# A helical minibinder against a Hymenobacter RidA family protein

The starting design was a 64-residue minibinder that rested its second and third helices against a largely helical patch of its target, a RidA family protein from Hymenobacter. All structures and effects on binding described here came from computational prediction, not from laboratory experiments.

Target sequence: MCYCVYIGADAALPLVGFDKTNSAFSLEPVAGWETTVAQHFSKQNIYYAGSWQGCSCGFAGGIDLEDVALVAKNLRSVRALLAYLDSALQLEDTIEFYTCWTGNQWQEPEQRRVESMYTVRAEPAYFELEEDVLITFTRKQPSL

Starting binder sequence: QFDYDDFEEVFKKLFKEELGMDDEEIEEIFEEYVKEGIEVIENEDEMMDLIKAIVKKYKKKLAS

This is the structural model for those sequences.
């Protein structure tokens, strides 16, 4: 059982196929069994994001220090994910991002929050998945 | 083309600065847990992200 990461956009985002030998990132439409997650989004198109593992767990930051190679591969997937979100924000002002545990797709998010992609993109090493939090990413730099 | 000796140098510097460990402690952690894993990284940006992530996890570990 694993995390599931979903991305919502009104634009039709380019799909990215998974290649077990070479892929840091994949993006596919949600499957039939997980379509209830779409009810949490304001965006029309909902996608599942996969890491180098094929599933979303490779975006998670909670890795044992005894497997540094795994940490490095996960960070490569995180960088690819953040770069993809940044590119999607060239098409529209906001992109929705949601993480839940497998089987909890039907449950309402515990929290909804707005984040600047500019801030998150600057430090991929500090990115962490937040279970049950629906994040609306914006492309605008924070004022101040 | 990427120089892994630069990784070890930066790793020890940041570990010392952020965690306050002595050089012997840092070398033990590097040799036992880190050295083999760094072969997957391909560039300086990946190096820096990895080192920062390891430092963060140790900070969290030491704070608990």
């Amino acid at each position: 059982m694993c995390y599931c990461v979903y991305i919502g956009a009104d634009a039709a985002l380019p799909l990215v196929g998974f290649d077990k030998t070479n892929s840091a990132f994949s993006l596919e439409p949600v499957a039939g069994w997980e379509t209830t997650v779409a009810q949490h989004f304001s965006k029309q198109n909902i996608y599942y994001a996969g890491s180098w593992q094929g599933c979303s767990c490779g975006f998670a930051g909670g890795i044992d220090l005894e497997d540094v190679a795994l940490v490095a591969k996960n960070l490569r997937s995180v960088r690819a994910l953040l770069a993809y979100l940044d590119s999607a924000l060239q098409l529209e002002d906001t992109i929705e991002f949601y993480t839940c545990w497998t089987g909890n797709q039907w449950q309402e998010p515990e929290q909804r929050r707005v984040e600047s992609m500019y801030t998150v993109r600057a430090e991929p090493a500090y990115f962490e998945l937040e279970e049950d939090v629906l994040i609306t990413f914006t492309r605008k730099q924070p004022s101040l | 083309q990427f120089d892994y000796d630069d990784f070890e140098e930066v790793f020890k510097k940041l570990f010392k600065e952020e965690l306050g460990m002595d050089d012997e402690e840092i070398e033990e952690i590097f040799e036992e847990y880190v050295k083999e894993g760094i072969e997957v990284i391909e560039n300086e940006d990946e190096m820096m992200d990895l080192i920062k992530a390891i430092v963060k996890k140790y900070k969290k570990k030491l704070a608990s």

Binder helix 3 supplied most of the contacts. Its Leu50 lay against target Val68, Val71, Ala72 and Leu75, while its Ile54 and Lys57 reached target Leu65. Salt bridges flanked this nonpolar region: binder Asp45 and Asp49 paired with target Arg79, and binder Glu46, Lys52 and Lys56 with target Arg76, Glu123 and Glu128, respectively. From helix 2, Val34 and Val40 met target Val68 and Ala69.

Each candidate was made from, and compared with, the best design so far, called the working design.

## The middle of helix 3 and its neighbours

The first candidate, Leu50Ala, seemed in the prediction to bind less strongly than the starting design. Leucine had fitted against target Val68, Val71, Ala72 and Leu75, whereas alanine only grazed the valines and Leu75. Binder Asp49 gained a contact with target Ala125, but binder Asp45 lost its salt bridge to Arg79. A methyl group was probably too small to cover this hydrophobic surface, and leucine stayed.

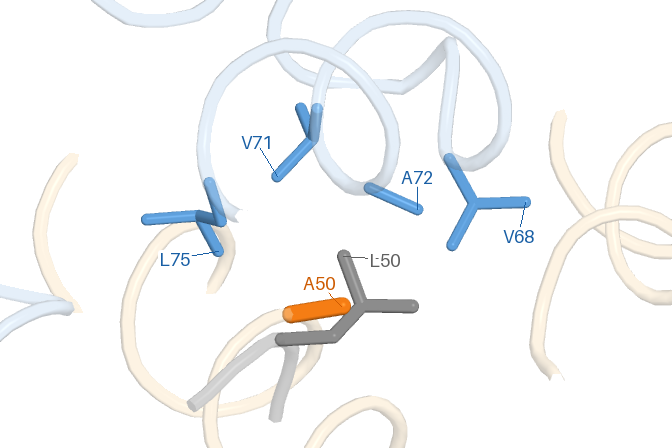
Binder Leu50Ala beside target Val68, Val71, Ala72 and Leu75, with the old side chain gray, the new one orange and target residues blue. Only one of the repeated predictions is pictured each time, with dashes for its possible hydrogen bonds; only those that persist from model to model count as bonds in the text.

After Ala53Ser and Tyr58Ala, the modelled interface was plausibly less stable, and neither was kept. Serine brushed target Val71, Leu75 and Ala125, as alanine had. Tyr58 had made no consistent target contact, and its replacement only skimmed target Leu65. Binder Lys57 gained target Val71, while binder Val40 lost target Ala69. A hydroxyl in nonpolar surroundings or the removal of a ring supporting the binder's fold could have been costly, but the two were not separated.

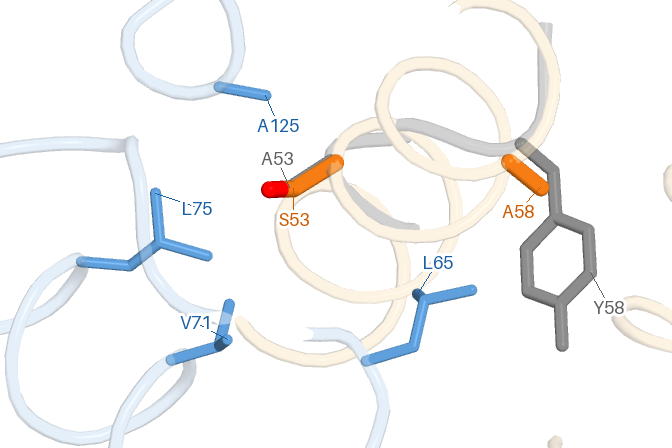
Ala53Ser and Tyr58Ala with target Leu65, Val71, Leu75 and Ala125.

Computation placed Tyr33Met with Leu50Phe below the working design. Methionine settled against target Val68, which tyrosine had only grazed, and phenylalanine met the same target residues as leucine. Binder Glu42 gained a salt bridge to target Arg76, while binder Val40 again lost target Ala69. The rigid ring may have fitted less comfortably, although either mutation could have been responsible. Both were dropped.

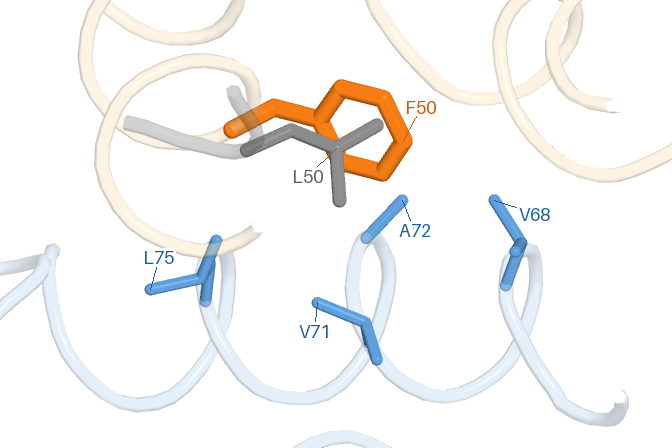
Leu50Phe with target Val68, Val71, Ala72 and Leu75.

## Helix 2 along the target

When Val40Leu was set against the working design, its predicted binding was inferior. Valine had touched target Ala69 and made a backbone hydrogen bond to target Arg76. The candidate could not be placed reliably on the target, so its contacts were unknown. Leucine is longer and branches farther from the backbone, which perhaps suited this position poorly. Valine was retained.

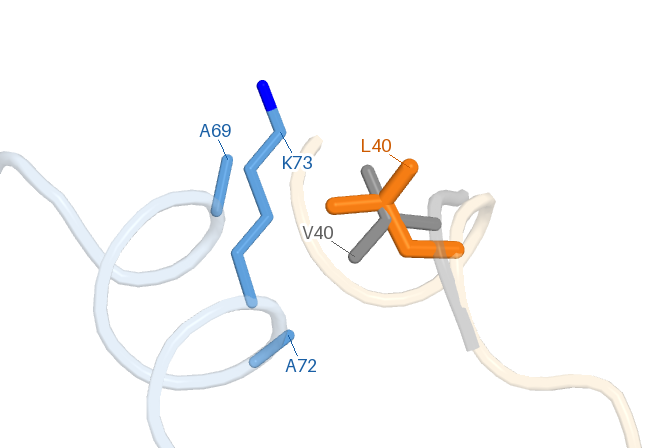
Val40Leu with target Ala69, Ala72 and Lys73.

The candidate carrying Ile26Thr and Tyr33His appeared, by prediction, to bind more strongly than the working design. Position 26 had no lasting target contact in either form. At position 33, tyrosine had lightly touched target Glu66 and Val68, and the smaller histidine lightly touched Leu65 and Val68. These faint contacts did not explain the gain, and neither mutation could be credited alone. Both entered the working design.

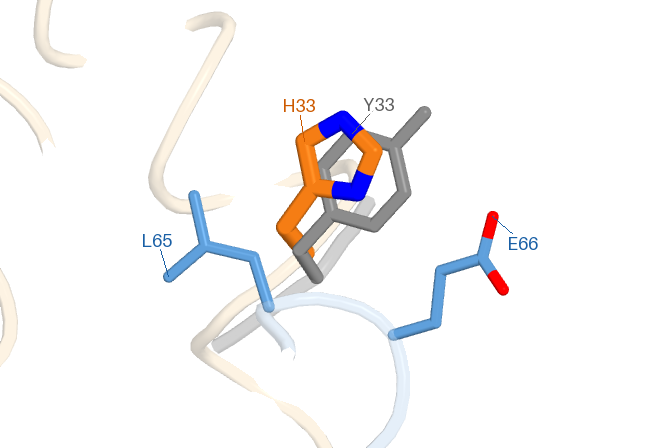
Tyr33His with target Leu65 and Glu66.

## The two ends of helix 3

With Lys57Tyr, the computed interface was plausibly more stable, and the mutation was carried forward. In the working design, lysine had leaned on target Ile63 and hydrogen-bonded to its backbone. Tyrosine gave up that bond but covered both Ile63 and Leu65. Binder His33 also closed onto target Leu65, while binder Lys52 lost target Ala125. A broad aromatic ring probably suited these nonpolar loop residues better than a flexible, charged side chain.

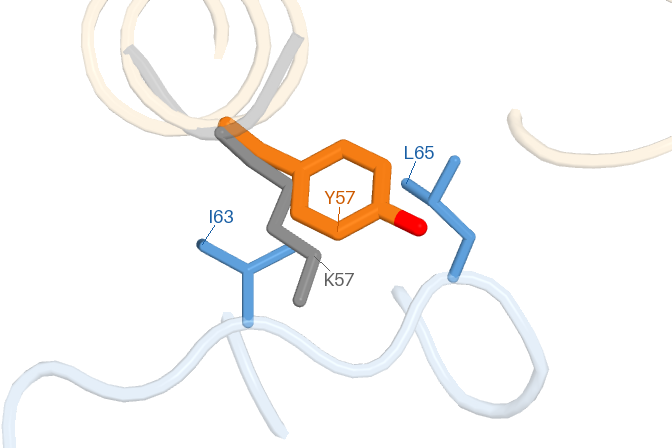
Lys57Tyr with target Ile63 and Leu65.

The prediction put Leu14Glu with Asp45Glu level with the working design, which stayed unchanged. Position 14, in helix 1, made no regular target contact before or after. Asp45 had rested against target Arg79 without a salt bridge in this design, and the longer glutamate added one. The pair left open whether both mutations were neutral or their effects cancelled.

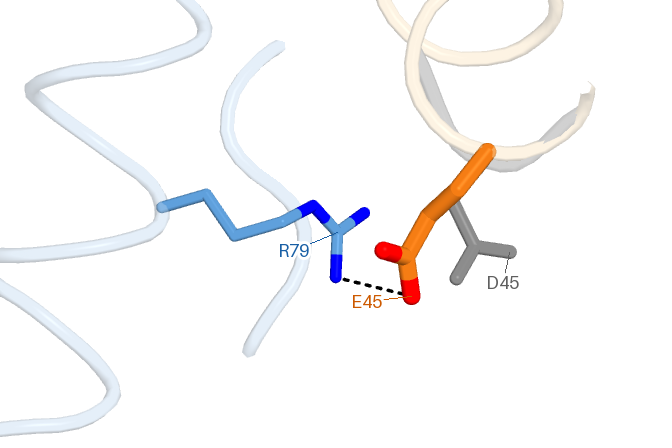
Asp45Glu with target Arg79.

Asp45Glu alone was then compared with the working design, and its predicted binding was indistinguishable. Glutamate again kept the contact with target Arg79 and added the salt bridge. Exposed charge pairs often yield little, because forming them costs hydration and side-chain freedom, and that may have applied here. The result also suggested that Leu14Glu had been roughly neutral. Aspartate stayed.

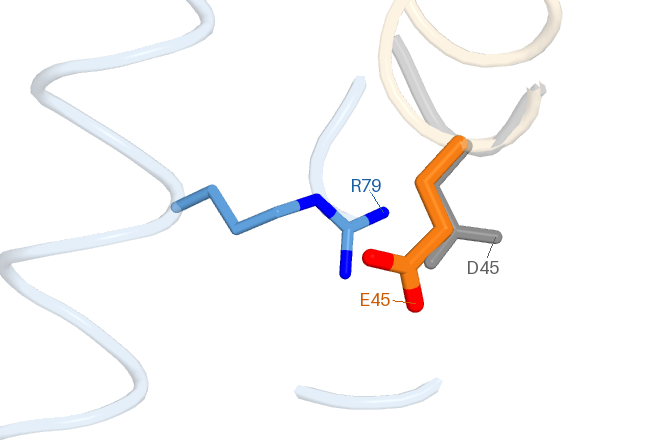
Binder Asp45Glu beside Arg79 of the target.

The Lys56Arg and Tyr58Phe candidate seemed, as modelled, to bind about as strongly as the working design. Arginine preserved lysine's contact with target Tyr126 and its salt bridge to Glu128, adding a hydrogen bond to the Tyr126 backbone. Phenylalanine lay against target Leu65, as Tyr58 by now did, and binder Asp49 lost target Pro124. Conserving the charge and the ring apparently conserved most of their function. Neither mutation was adopted.

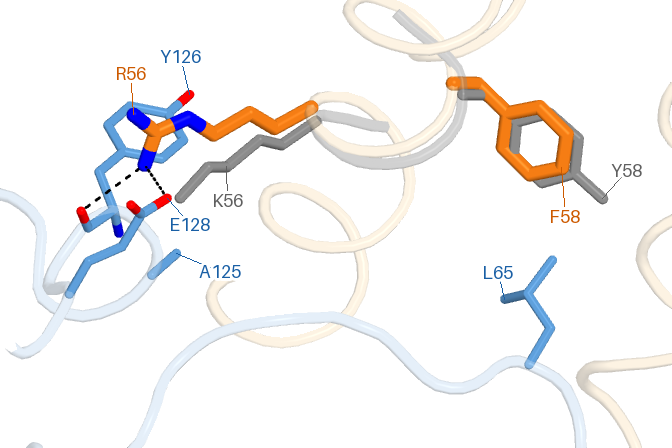
Lys56Arg and Tyr58Phe with target Leu65, Ala125, Tyr126 and Glu128.

## The target surface from Leu65 to Arg79

Following Lys16Arg and Gly37Ala, the predicted interface was plausibly less stable, and both were discarded. Position 16 had no persistent target contact with either side chain. Glycine had skimmed target Val68 and Ala69, whereas alanine skimmed only Val68. Binder His33 gained a hydrogen bond to the backbone of target Leu65, and binder Asp49 lost target Leu75. These mixed changes offered no clear cause.

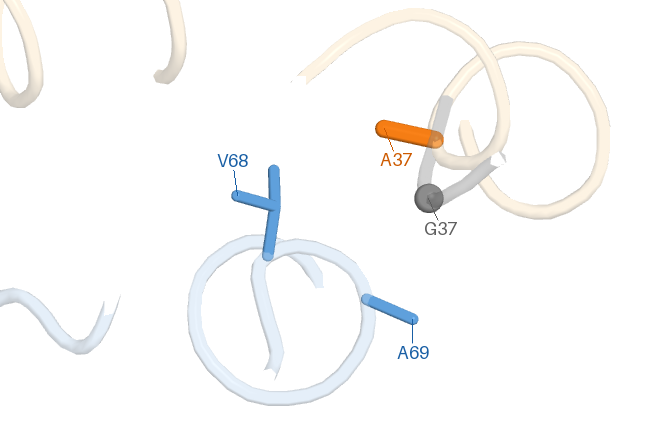
Gly37Ala with target Val68 and Ala69.

Modelling ranked Glu42Arg with Ile54Leu above the working design, and both were carried forward. In the binder's loop, Glu42 had hardly reached target Arg76, but arginine lay against it, bringing two positive charges close. Ile54 had pressed on target Leu65, whereas leucine only brushed Ile63 and Leu65, and binder Leu50 lost target Ala72. Arginine groups can stack despite their like charge, which may have helped. Still, the contacts did not readily explain the gain, and neither mutation was tested alone.

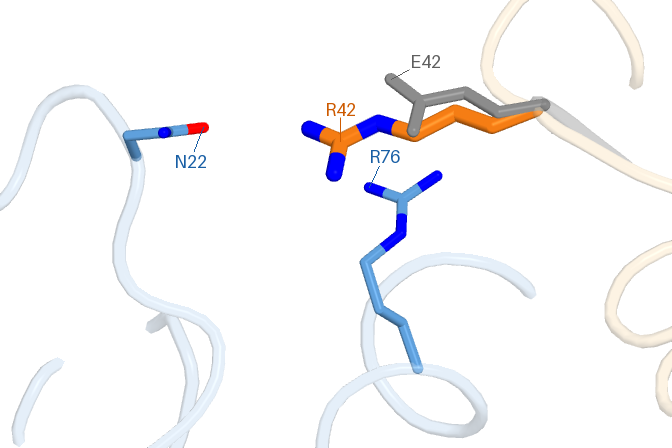
Glu42Arg with target Asn22 and Arg76.

Set against the new working design, His33Val with Glu46Leu was far inferior in predicted binding. Histidine had contacted target Leu65, and glutamate had both lain against target Arg76 and formed a salt bridge with it. No dependable bound arrangement emerged for the candidate. Leucine cannot pair with a charge, so it may have left target Arg76 and binder Arg42 without a compensating acid, although His33Val could also have contributed. Neither was kept.

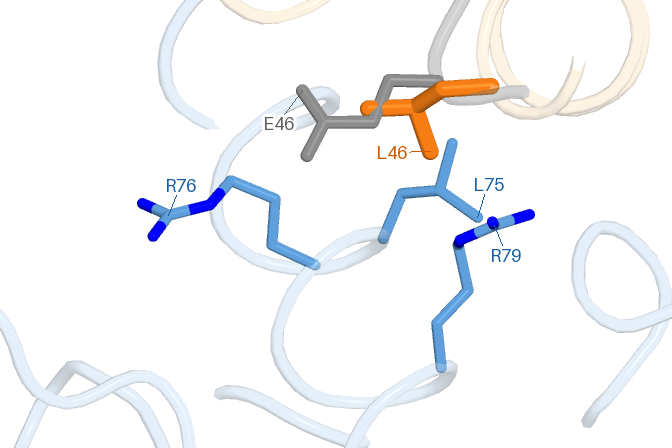
Glu46Leu with target Leu75, Arg76 and Arg79.

A candidate combining Gly37Ala and Asp45Glu was expected to bind about as strongly as the working design. Asp45 now had a salt bridge to target Arg79, which glutamate simply reproduced. Alanine again grazed target Val68 and no longer Ala69. Binder Val40 and Leu54 gained contacts with target Lys73 and Ile63, respectively, while binder Asp49 lost target Leu75. These shifts may have balanced, and the working design stood.

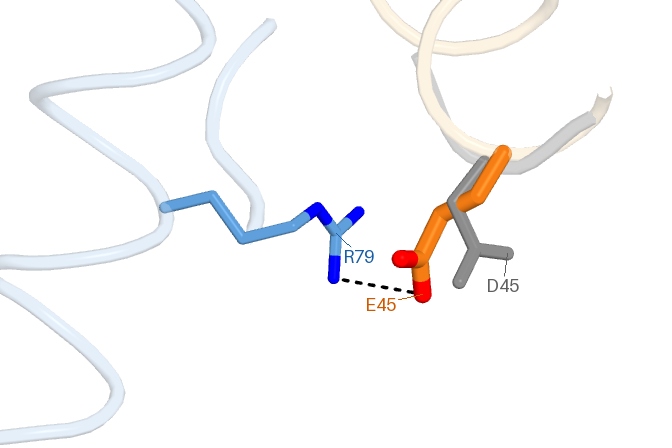
Asp45Glu shown with target Arg79.

With Asp45Glu alone in this background, the modelled interface was plausibly as stable as before. Either acid touched target Arg79 and paired with its charge, so side-chain length seemed unimportant here. By comparison, Gly37Ala had apparently done little in the preceding candidate. Aspartate again remained.

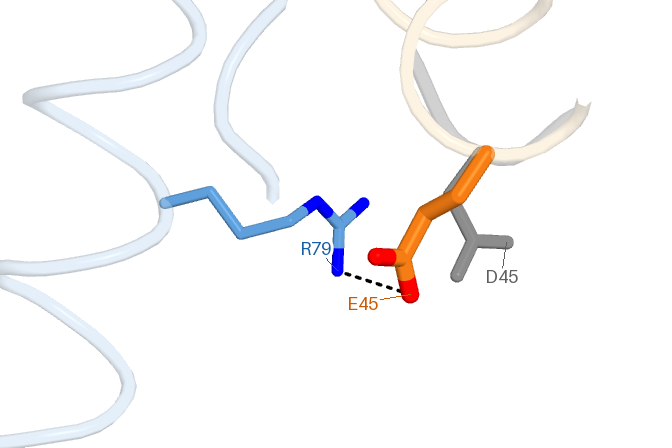
Close-up of Asp45Glu and target Arg79.

Glu36Gln with Gly37Ala was computed to stand level with the working design and was not adopted. Glu36 had lacked a stable target contact, while glutamine skimmed the target from Leu65 through Ala69. Alanine sat more firmly on target Val68 than glycine had, and binder Val40 and Leu54 again reached target Lys73 and Ile63. The added contacts brought no evident benefit. Since Gly37Ala had now been tolerated twice, its earlier setback alongside Lys16Arg did not imply a general need for glycine.

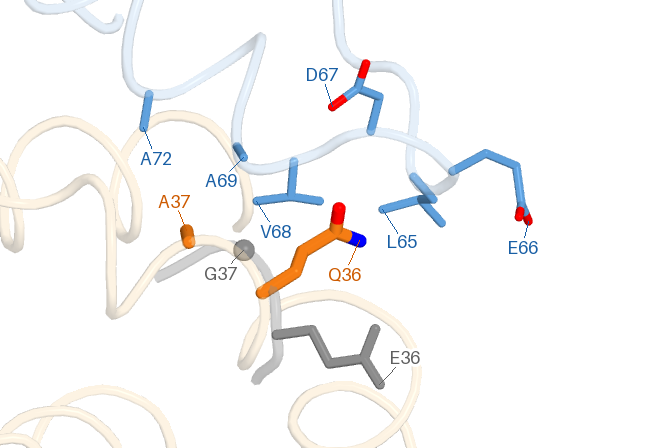
Gly37Ala and Glu36Gln with target Leu65, Glu66, Asp67, Val68, Ala69 and Ala72.

## Helix 1, behind the contact face

When Tyr4Glu was compared with the working design, their predicted binding could not be told apart. Neither side chain engaged the target consistently, which probably explained why exchanging an aromatic ring for an acid mattered so little. Tyrosine was retained.

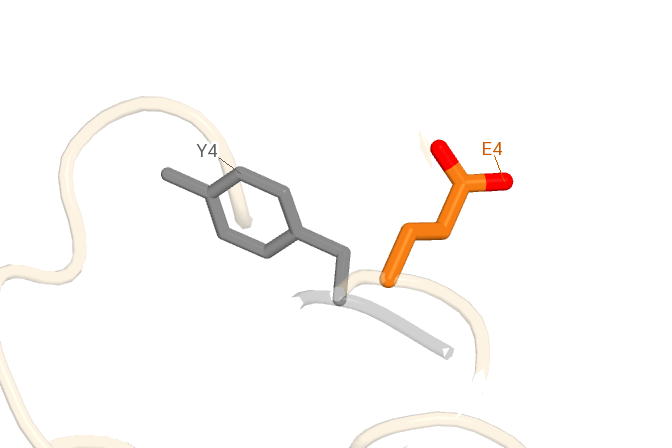
Tyr4Glu, with no target residue near enough to be drawn.

## The interface as a whole

The best design overall carried Ile26Thr, Tyr33His, Glu42Arg, Ile54Leu and Lys57Tyr. Its predicted binding was far better than that of the starting design, and its interface was modelled with confidence.

Final binder sequence: QFDYDDFEEVFKKLFKEELGMDDEETEEIFEEHVKEGIEVIRNEDEMMDLIKALVKYYKKKLAS

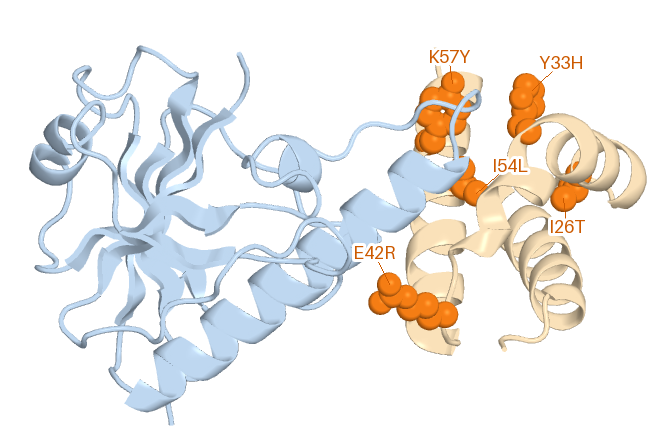
The final complex, with the target pale blue, the binder pale orange and side chains that differ from the start as orange spheres.

The predictions favored a binder that covered the target's nonpolar patch with helix 3. Leucine at binder position 50 met target Val68, Val71 and Leu75, and a small alanine at 53 met target Ala125. Tyrosine at 57, the only gain traced to a single mutation, covered target Ile63 and Leu65. From helix 2, His33 contacted target Leu65, while Val40 contacted target Ala69 and made a backbone hydrogen bond to Arg76.

Around this patch, the favored design kept mostly complementary charges: acids at binder positions 45 and 49 for target Arg79, an acid at 46 for target Arg76, and bases at 52 and 56 for target Glu123 and Glu128. Either acid served at 45, and arginine appeared acceptable at 56. Binder Arg42 beside target Arg76 was the exception, supported only together with Leu54.

The predictions argued against shrinking binder Leu50 to alanine or lengthening Val40 to leucine. They also disfavored Ala53Ser with Tyr58Ala, Tyr33Met with Leu50Phe, Lys16Arg with Gly37Ala and, most strongly, His33Val with Glu46Leu. Extra polar or glancing contacts at the rim were not enough to improve predicted binding.